Q: What surface does this minibinder cover on its target, an FAD/NAD(P)-binding domain-containing protein from Lentisphaerota?

The target is: MKISVHIIRQVDLVIIGGSSAAVETALALRQQGHSVFLVTPYTYFGEDYCAALNLHEVPASWQLGDNPRPAQVKLALLKKLLAADIDFLFQSYAIKLIYGAEEQFAGLLIGNRSGFQIIAAKAV

The starting binder is: MEIRLKNPESVNLFKLRGNSFILAAVVRDPDGNRHVVVASGRLSRSSASERIVVASGSYSPDYEVVSVRLRLSPDRRSVESFEAVLRRKQ

A: It covers a largely hydrophobic patch where a helix meets a strand, with polar residues alongside. The structures and outcomes here all come from comparing computed models, and none is measured.

Binder Phe14 nestles among target Leu13, Ile15, Leu29, Ala123 and Val124. Binder Ala24, Val26, Val36, Val38 and Tyr59 line the helix. Binder Arg34 forms salt bridges with target Glu24 and Asp48 and hydrogen bonds with Ser20 and Tyr49.

Q: Should I worry that F14H, R17Y and R34I might wreck binding?

A: Yes, binding is predicted to worsen greatly. The variant has no reliable placement, so its contacts are unknown. Histidine is more polar than binder Phe14, and isoleucine cannot replace Arg34's salt bridges, so either could be costly.

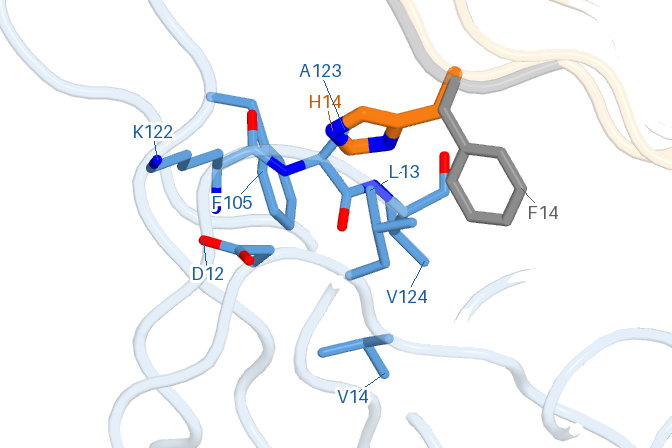
F14H overlaid on the earlier pose, with the old side chain gray, the new one orange, and target residues including Leu13, Ala123 and Val124 blue. The close-ups each come from a single predicted structure, whose polar contacts are dashed; a bond that most other predictions lack is treated as absent in the text.

Q: What is the expected outcome of K15R, R28Q and Y59R?

A: Probably unchanged binding, so the start remains the running best. Binder position 59 trades packing against target Leu27 and Ala28 for a salt bridge with Glu24, perhaps an even exchange. The other substitutions affect only glancing contacts.

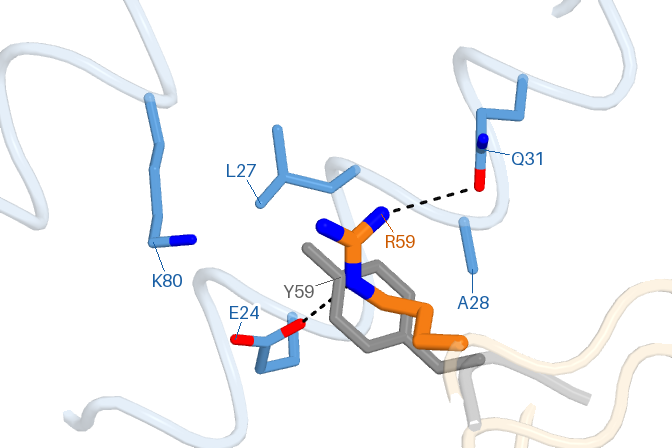
Y59R beside target Glu24, Leu27 and Ala28.

Q: My colleague thinks the N12V, L16E and A24I variant binds more poorly than the running best. Is that true?

A: Yes, far more poorly in the prediction, with no dependable pose. Binder Ala24 sits against target Leu29, where isoleucine may be too bulky, though losing Leu16's packing on target Lys122 could also matter.

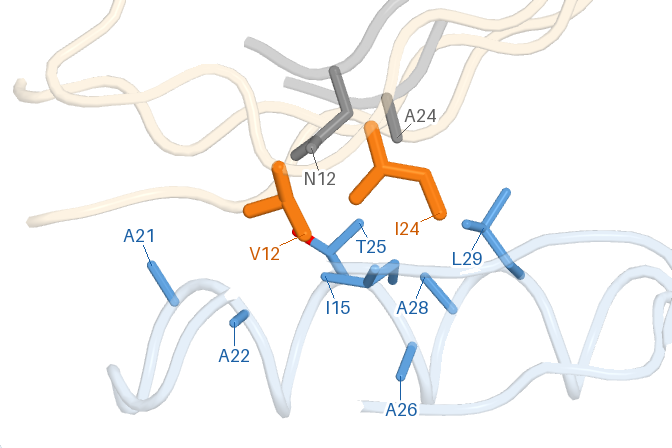
A24I and N12V overlaid on the earlier pose, near target Ile15, Thr25 and Leu29.

Q: Do R17P, A24Q and V26I favour binding or disfavour it?

A: They are predicted to disfavour it heavily, leaving the placement uncertain. Binder Ala24 and Val26 face target Leu29 and Ala21, and enlarging both may hold the sheet away from the helix.

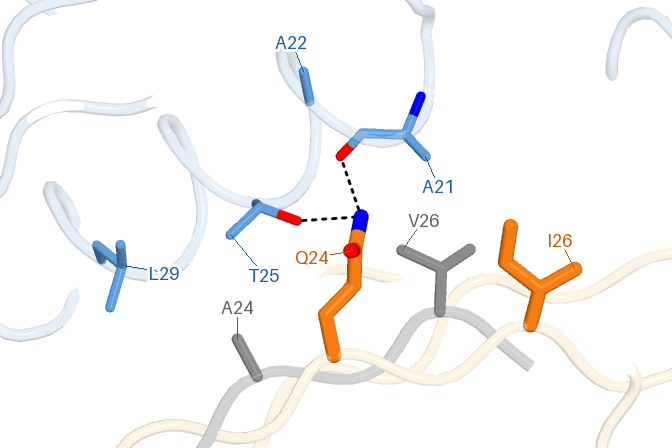
A24Q and V26I with target Ala21, Thr25 and Leu29.

Q: After N12S, R17K and I22V, does binding go down?

A: Yes, predicted binding goes down. Binder Lys17 only brushes target Gln104, and Val22 only grazes target His34, where their larger predecessors pack, which may explain the loss. Binder Ser12, like asparagine, scarcely reaches target Thr25.

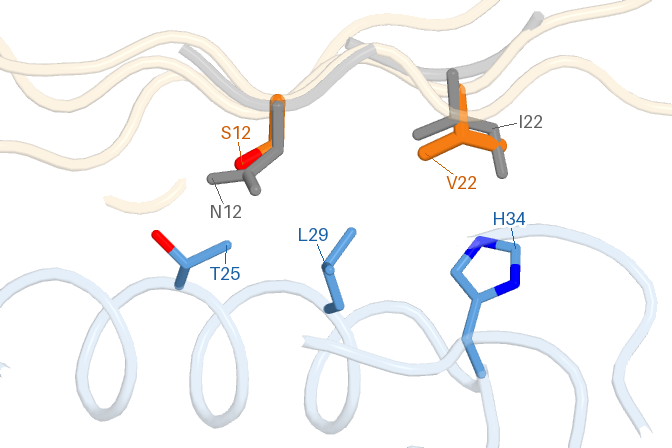
I22V and N12S with target Thr25, Leu29 and His34.

Q: I'm worried L13Y, R28Q and Y59L might ruin binding. Should I be?

A: Yes, binding is predicted to fall sharply, and no clear pose emerges. The old contacts explain little: binder Leu13 and Arg28 hardly meet the target, and an earlier variant tolerates both R28Q and the loss of Tyr59.

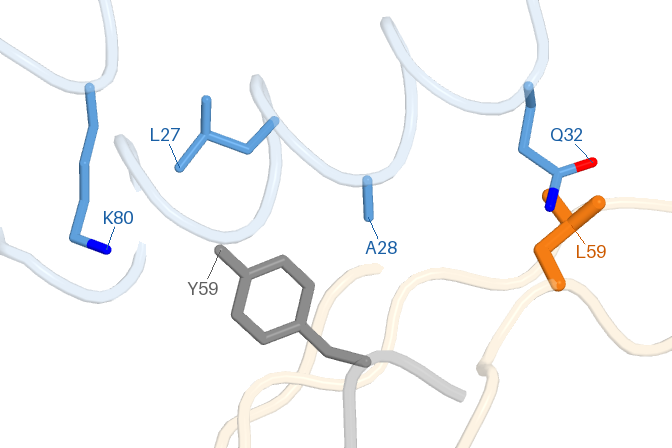
Y59L overlaid on the earlier pose, near target Leu27, Ala28 and Gln32.

Q: What should I expect from N12R, R17P and A24G?

A: Much stronger predicted binding, making this the running best. Where binder Asn12 only skims target Thr25, the longer Arg12 lies against target Ile15 and hydrogen bonds to the Ile16 backbone. Binder Pro17 keeps the contact with target Gln104, while Gly24 gives up target Leu29 and lightly touches Thr25.

Binder Arg28, though unchanged, gains hydrogen bonds to target Tyr49 and the Glu57 backbone. Removing alanine's methyl group may let the sheet settle closer, but no substitution can be credited alone.

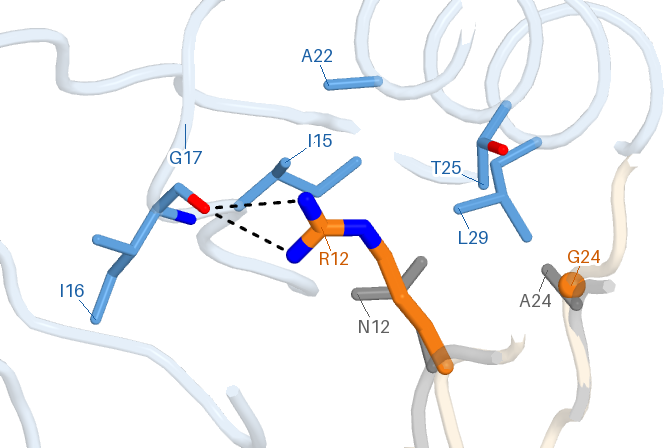
N12R and A24G with target Ile15, Ile16, Thr25 and Leu29.

Q: On that background, do F14Y, I22F and V36L help or hinder?

A: They are expected to hinder binding severely, with no trustworthy pose. Tyrosine brings a hydroxyl into binder Phe14's hydrophobic surroundings, and the larger residues at 22 and 36 may crowd target His34 and Ala28.

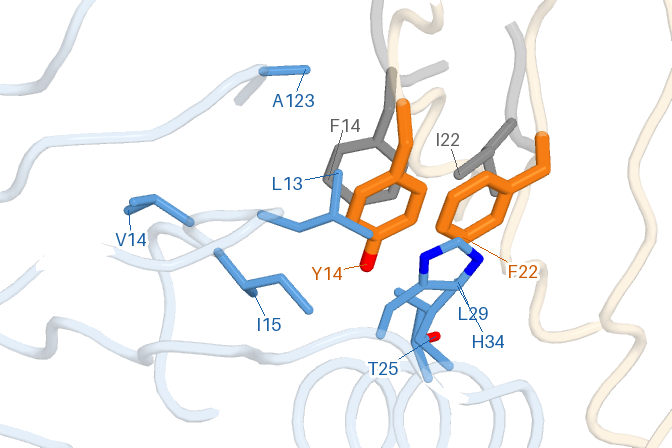
F14Y and I22F overlaid on the earlier pose, near target Leu13, Leu29 and His34.

Q: Does binding drop after F14R, R28L and Y59F?

A: Yes, predicted binding drops steeply, and the binder sits differently. Its Arg14 leaves the hydrophobic cluster for target Ile7, Phe59 moves to target Ile95 and Leu109, and Leu28 loses arginine's hydrogen bonds. The cost of burying a charge at position 14 may contribute to the move.

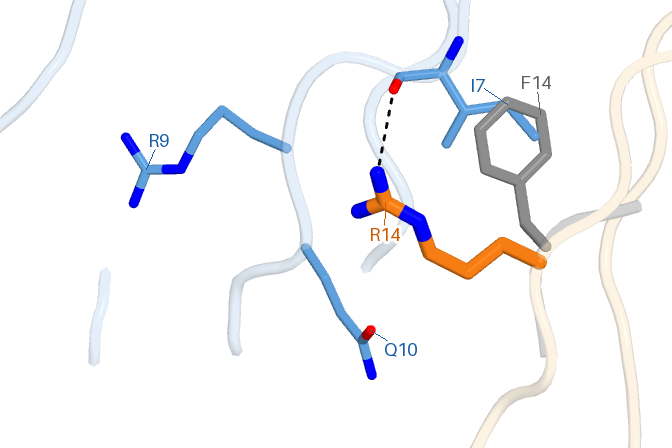
F14R near target Ile7, Arg9 and Gln10, with the old binder overlaid on the new pose.

Q: Should I be concerned about F14W, I22A and V26I?

A: Yes, modelled binding is far weaker and the placement unresolved. Tryptophan may overfill the space that binder Phe14 occupies, while alanine at 22 is probably too short to reach target His34.

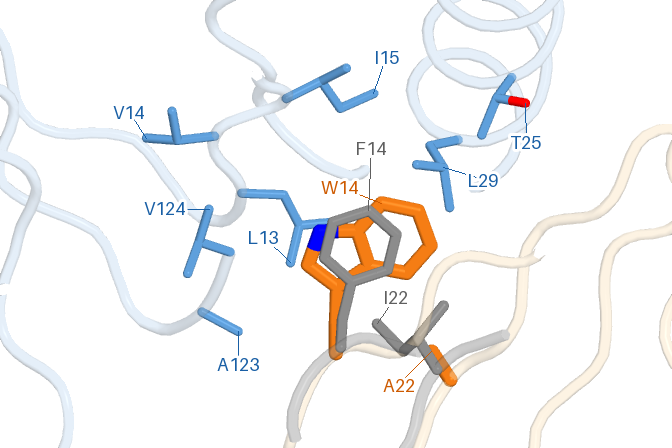
F14W and I22A overlaid on the earlier pose, near target Leu13, Ile15 and Leu29.

Q: What is the likely result of F14V, S56H and Y59T?

A: Greatly diminished binding is expected, without a settled pose. Valine probably cannot span the cluster as binder Phe14 does, and threonine offers less surface than Tyr59 to target Ala28 and Gln31. Binder Ser56 has no consistent contact to lose.

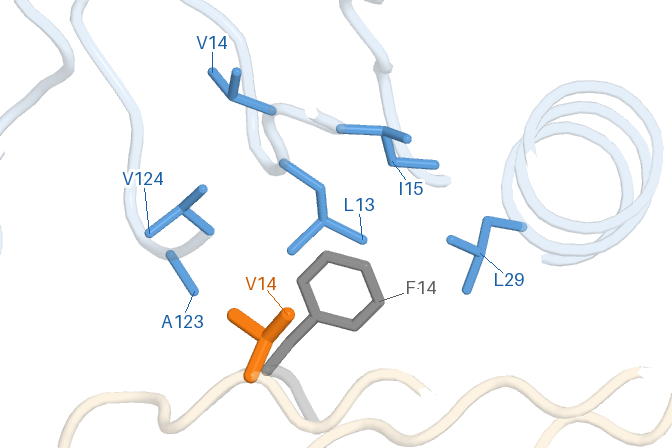
F14V overlaid on the earlier pose, near target Leu13, Ile15, Leu29 and Val124.

Q: Is my colleague right that K15N, S20R and L70F weaken binding?

A: No, this variant is predicted to bind more strongly and becomes the running best. The contacts do not explain why. Binder Asn15, like lysine, merely brushes target Lys122 and Ala123, and positions 20 and 70 make no lasting target contact before or after.

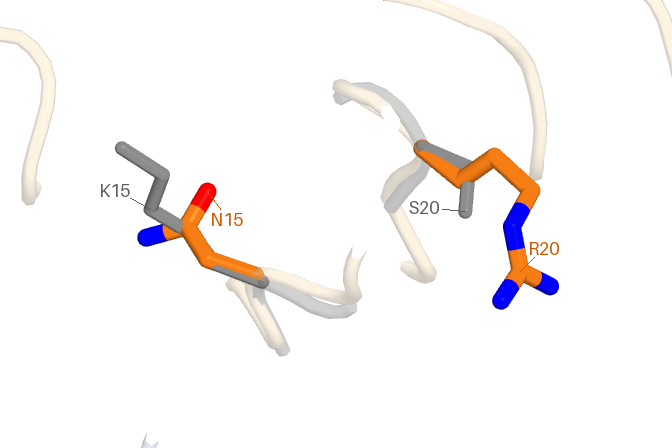
K15N and S20R, with no target residue near enough to draw.

Q: Does adding L13Y, F14I and V36L favour binding or disfavour it?

A: It strongly disfavours predicted binding and leaves the pose in doubt. Isoleucine is hydrophobic but lacks binder Phe14's broad ring, so shape may matter. However, L13Y and V36L each appear in another much weaker variant and could share the blame.

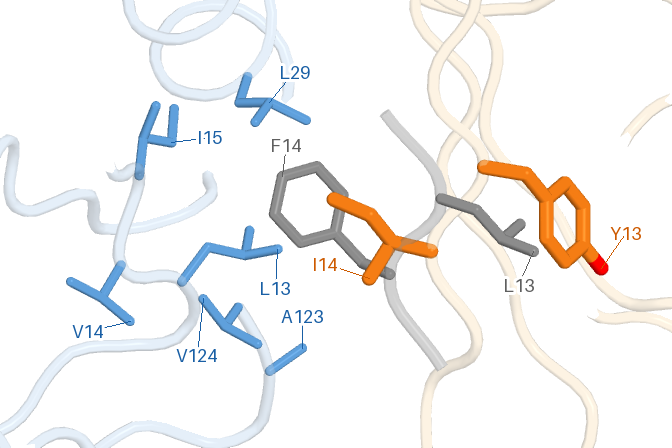
F14I and L13Y with target Leu13, Ile15, Leu29 and Val124.

Q: With L13F, I22L and V36K, does binding decline?

A: Yes, computed binding declines greatly, and the new contacts cannot be assigned. Lysine puts a long, charged chain where binder Val36 fits against target Glu24 and Ala28, and crowding may outweigh any attraction to the glutamate. Leucine may also fit target Leu13 and His34 less well than binder Ile22.

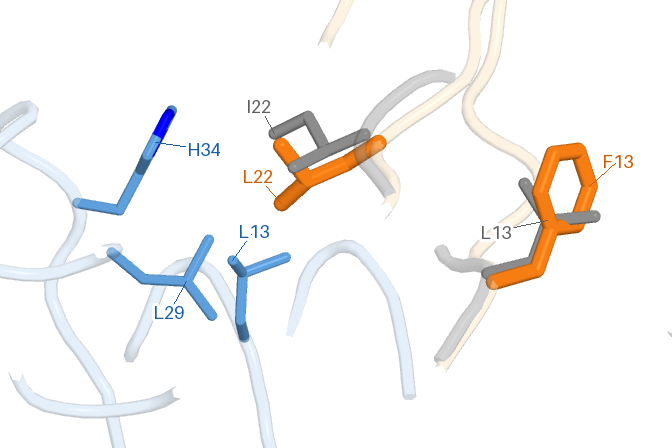
I22L and L13F overlaid on the earlier pose, near target Leu13, Leu29 and His34.

Q: Should I worry about R12N, R20S and L43I?

A: Yes, binding is predicted to be much worse. Binder Asn12 rests on target Thr25, giving up arginine's contacts with Ile15 and Ile16, and binder Arg28 loses its hydrogen bonds too. Positions 20 and 43 stay off the interface, which suggests that Arg12 helps seat the binder, although their substitutions may contribute.

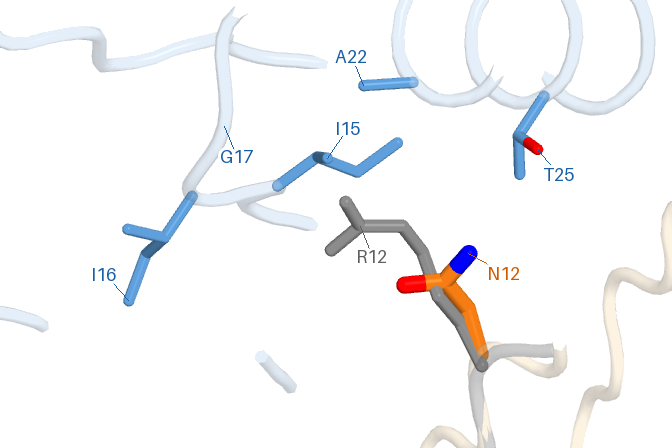
R12N with target Ile15, Ile16 and Thr25.

Q: What outcome is expected for R12S, I22V and V66A?

A: Far weaker predicted binding, with no convincing pose. Serine probably lacks binder Arg12's reach to the target Ile16 backbone, and valine trims the side chain touching target Leu13 and His34. Binder Val66 has no stable target contact to lose.

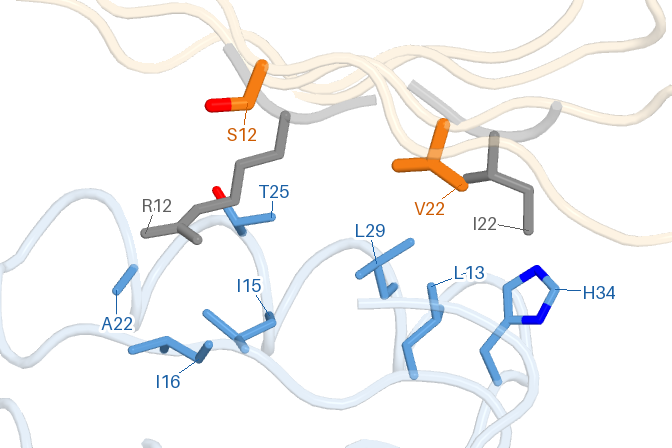
I22V and R12S with target Leu13, Ile15, Ile16 and His34.

Q: Which design is best overall?

A: The one carrying N12R, R17P and A24G together with K15N, S20R and L70F. It is predicted to bind far better than the start, with a confidently modelled interface.

Its sequence is: MEIRLKNPESVRLFNLPGNRFILGAVVRDPDGNRHVVVASGRLSRSSASERIVVASGSYSPDYEVVSVRFRLSPDRRSVESFEAVLRRKQ

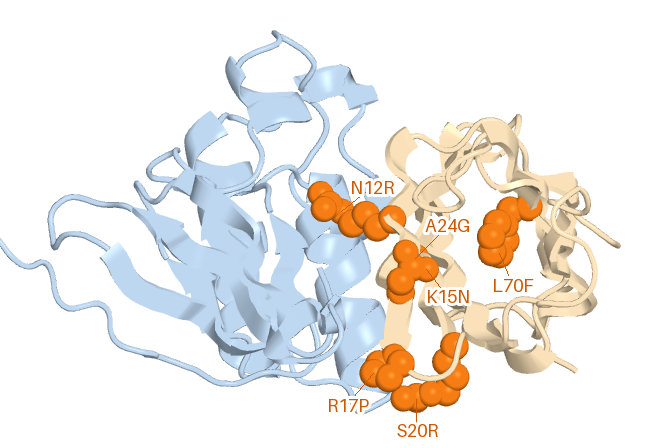
The final complex, with the target pale blue, the binder pale orange and side chains that differ from the start as orange spheres.

Q: What does this target want from a binder?

A: The predictions favour a closely fitted hydrophobic face with arginines around it. At its heart, binder Phe14 meets target Leu13, Ile15, Leu29, Ala123 and Val124, with Ile22 alongside on target Leu13 and His34. Against the helix they favour glycine at 24, valines at 26, 36 and 38, and tyrosine at 59, though arginine seems tolerated there. Binder Leu16 and Pro17 cover target Lys122 and Gln104.

Long hydrogen bond donors suit the polar sites. Binder Arg12 reaches the target Ile16 backbone, Arg28 reaches target Tyr49 and the Glu57 backbone, and Arg34 pairs with target Glu24 and Asp48.

The predictions argue against replacing binder Phe14 or Ile22, adding bulk at 13, 24, 26 or 36, and shortening Arg12 or Arg34. Because the substitutions always come in groups, each of these preferences is an inference.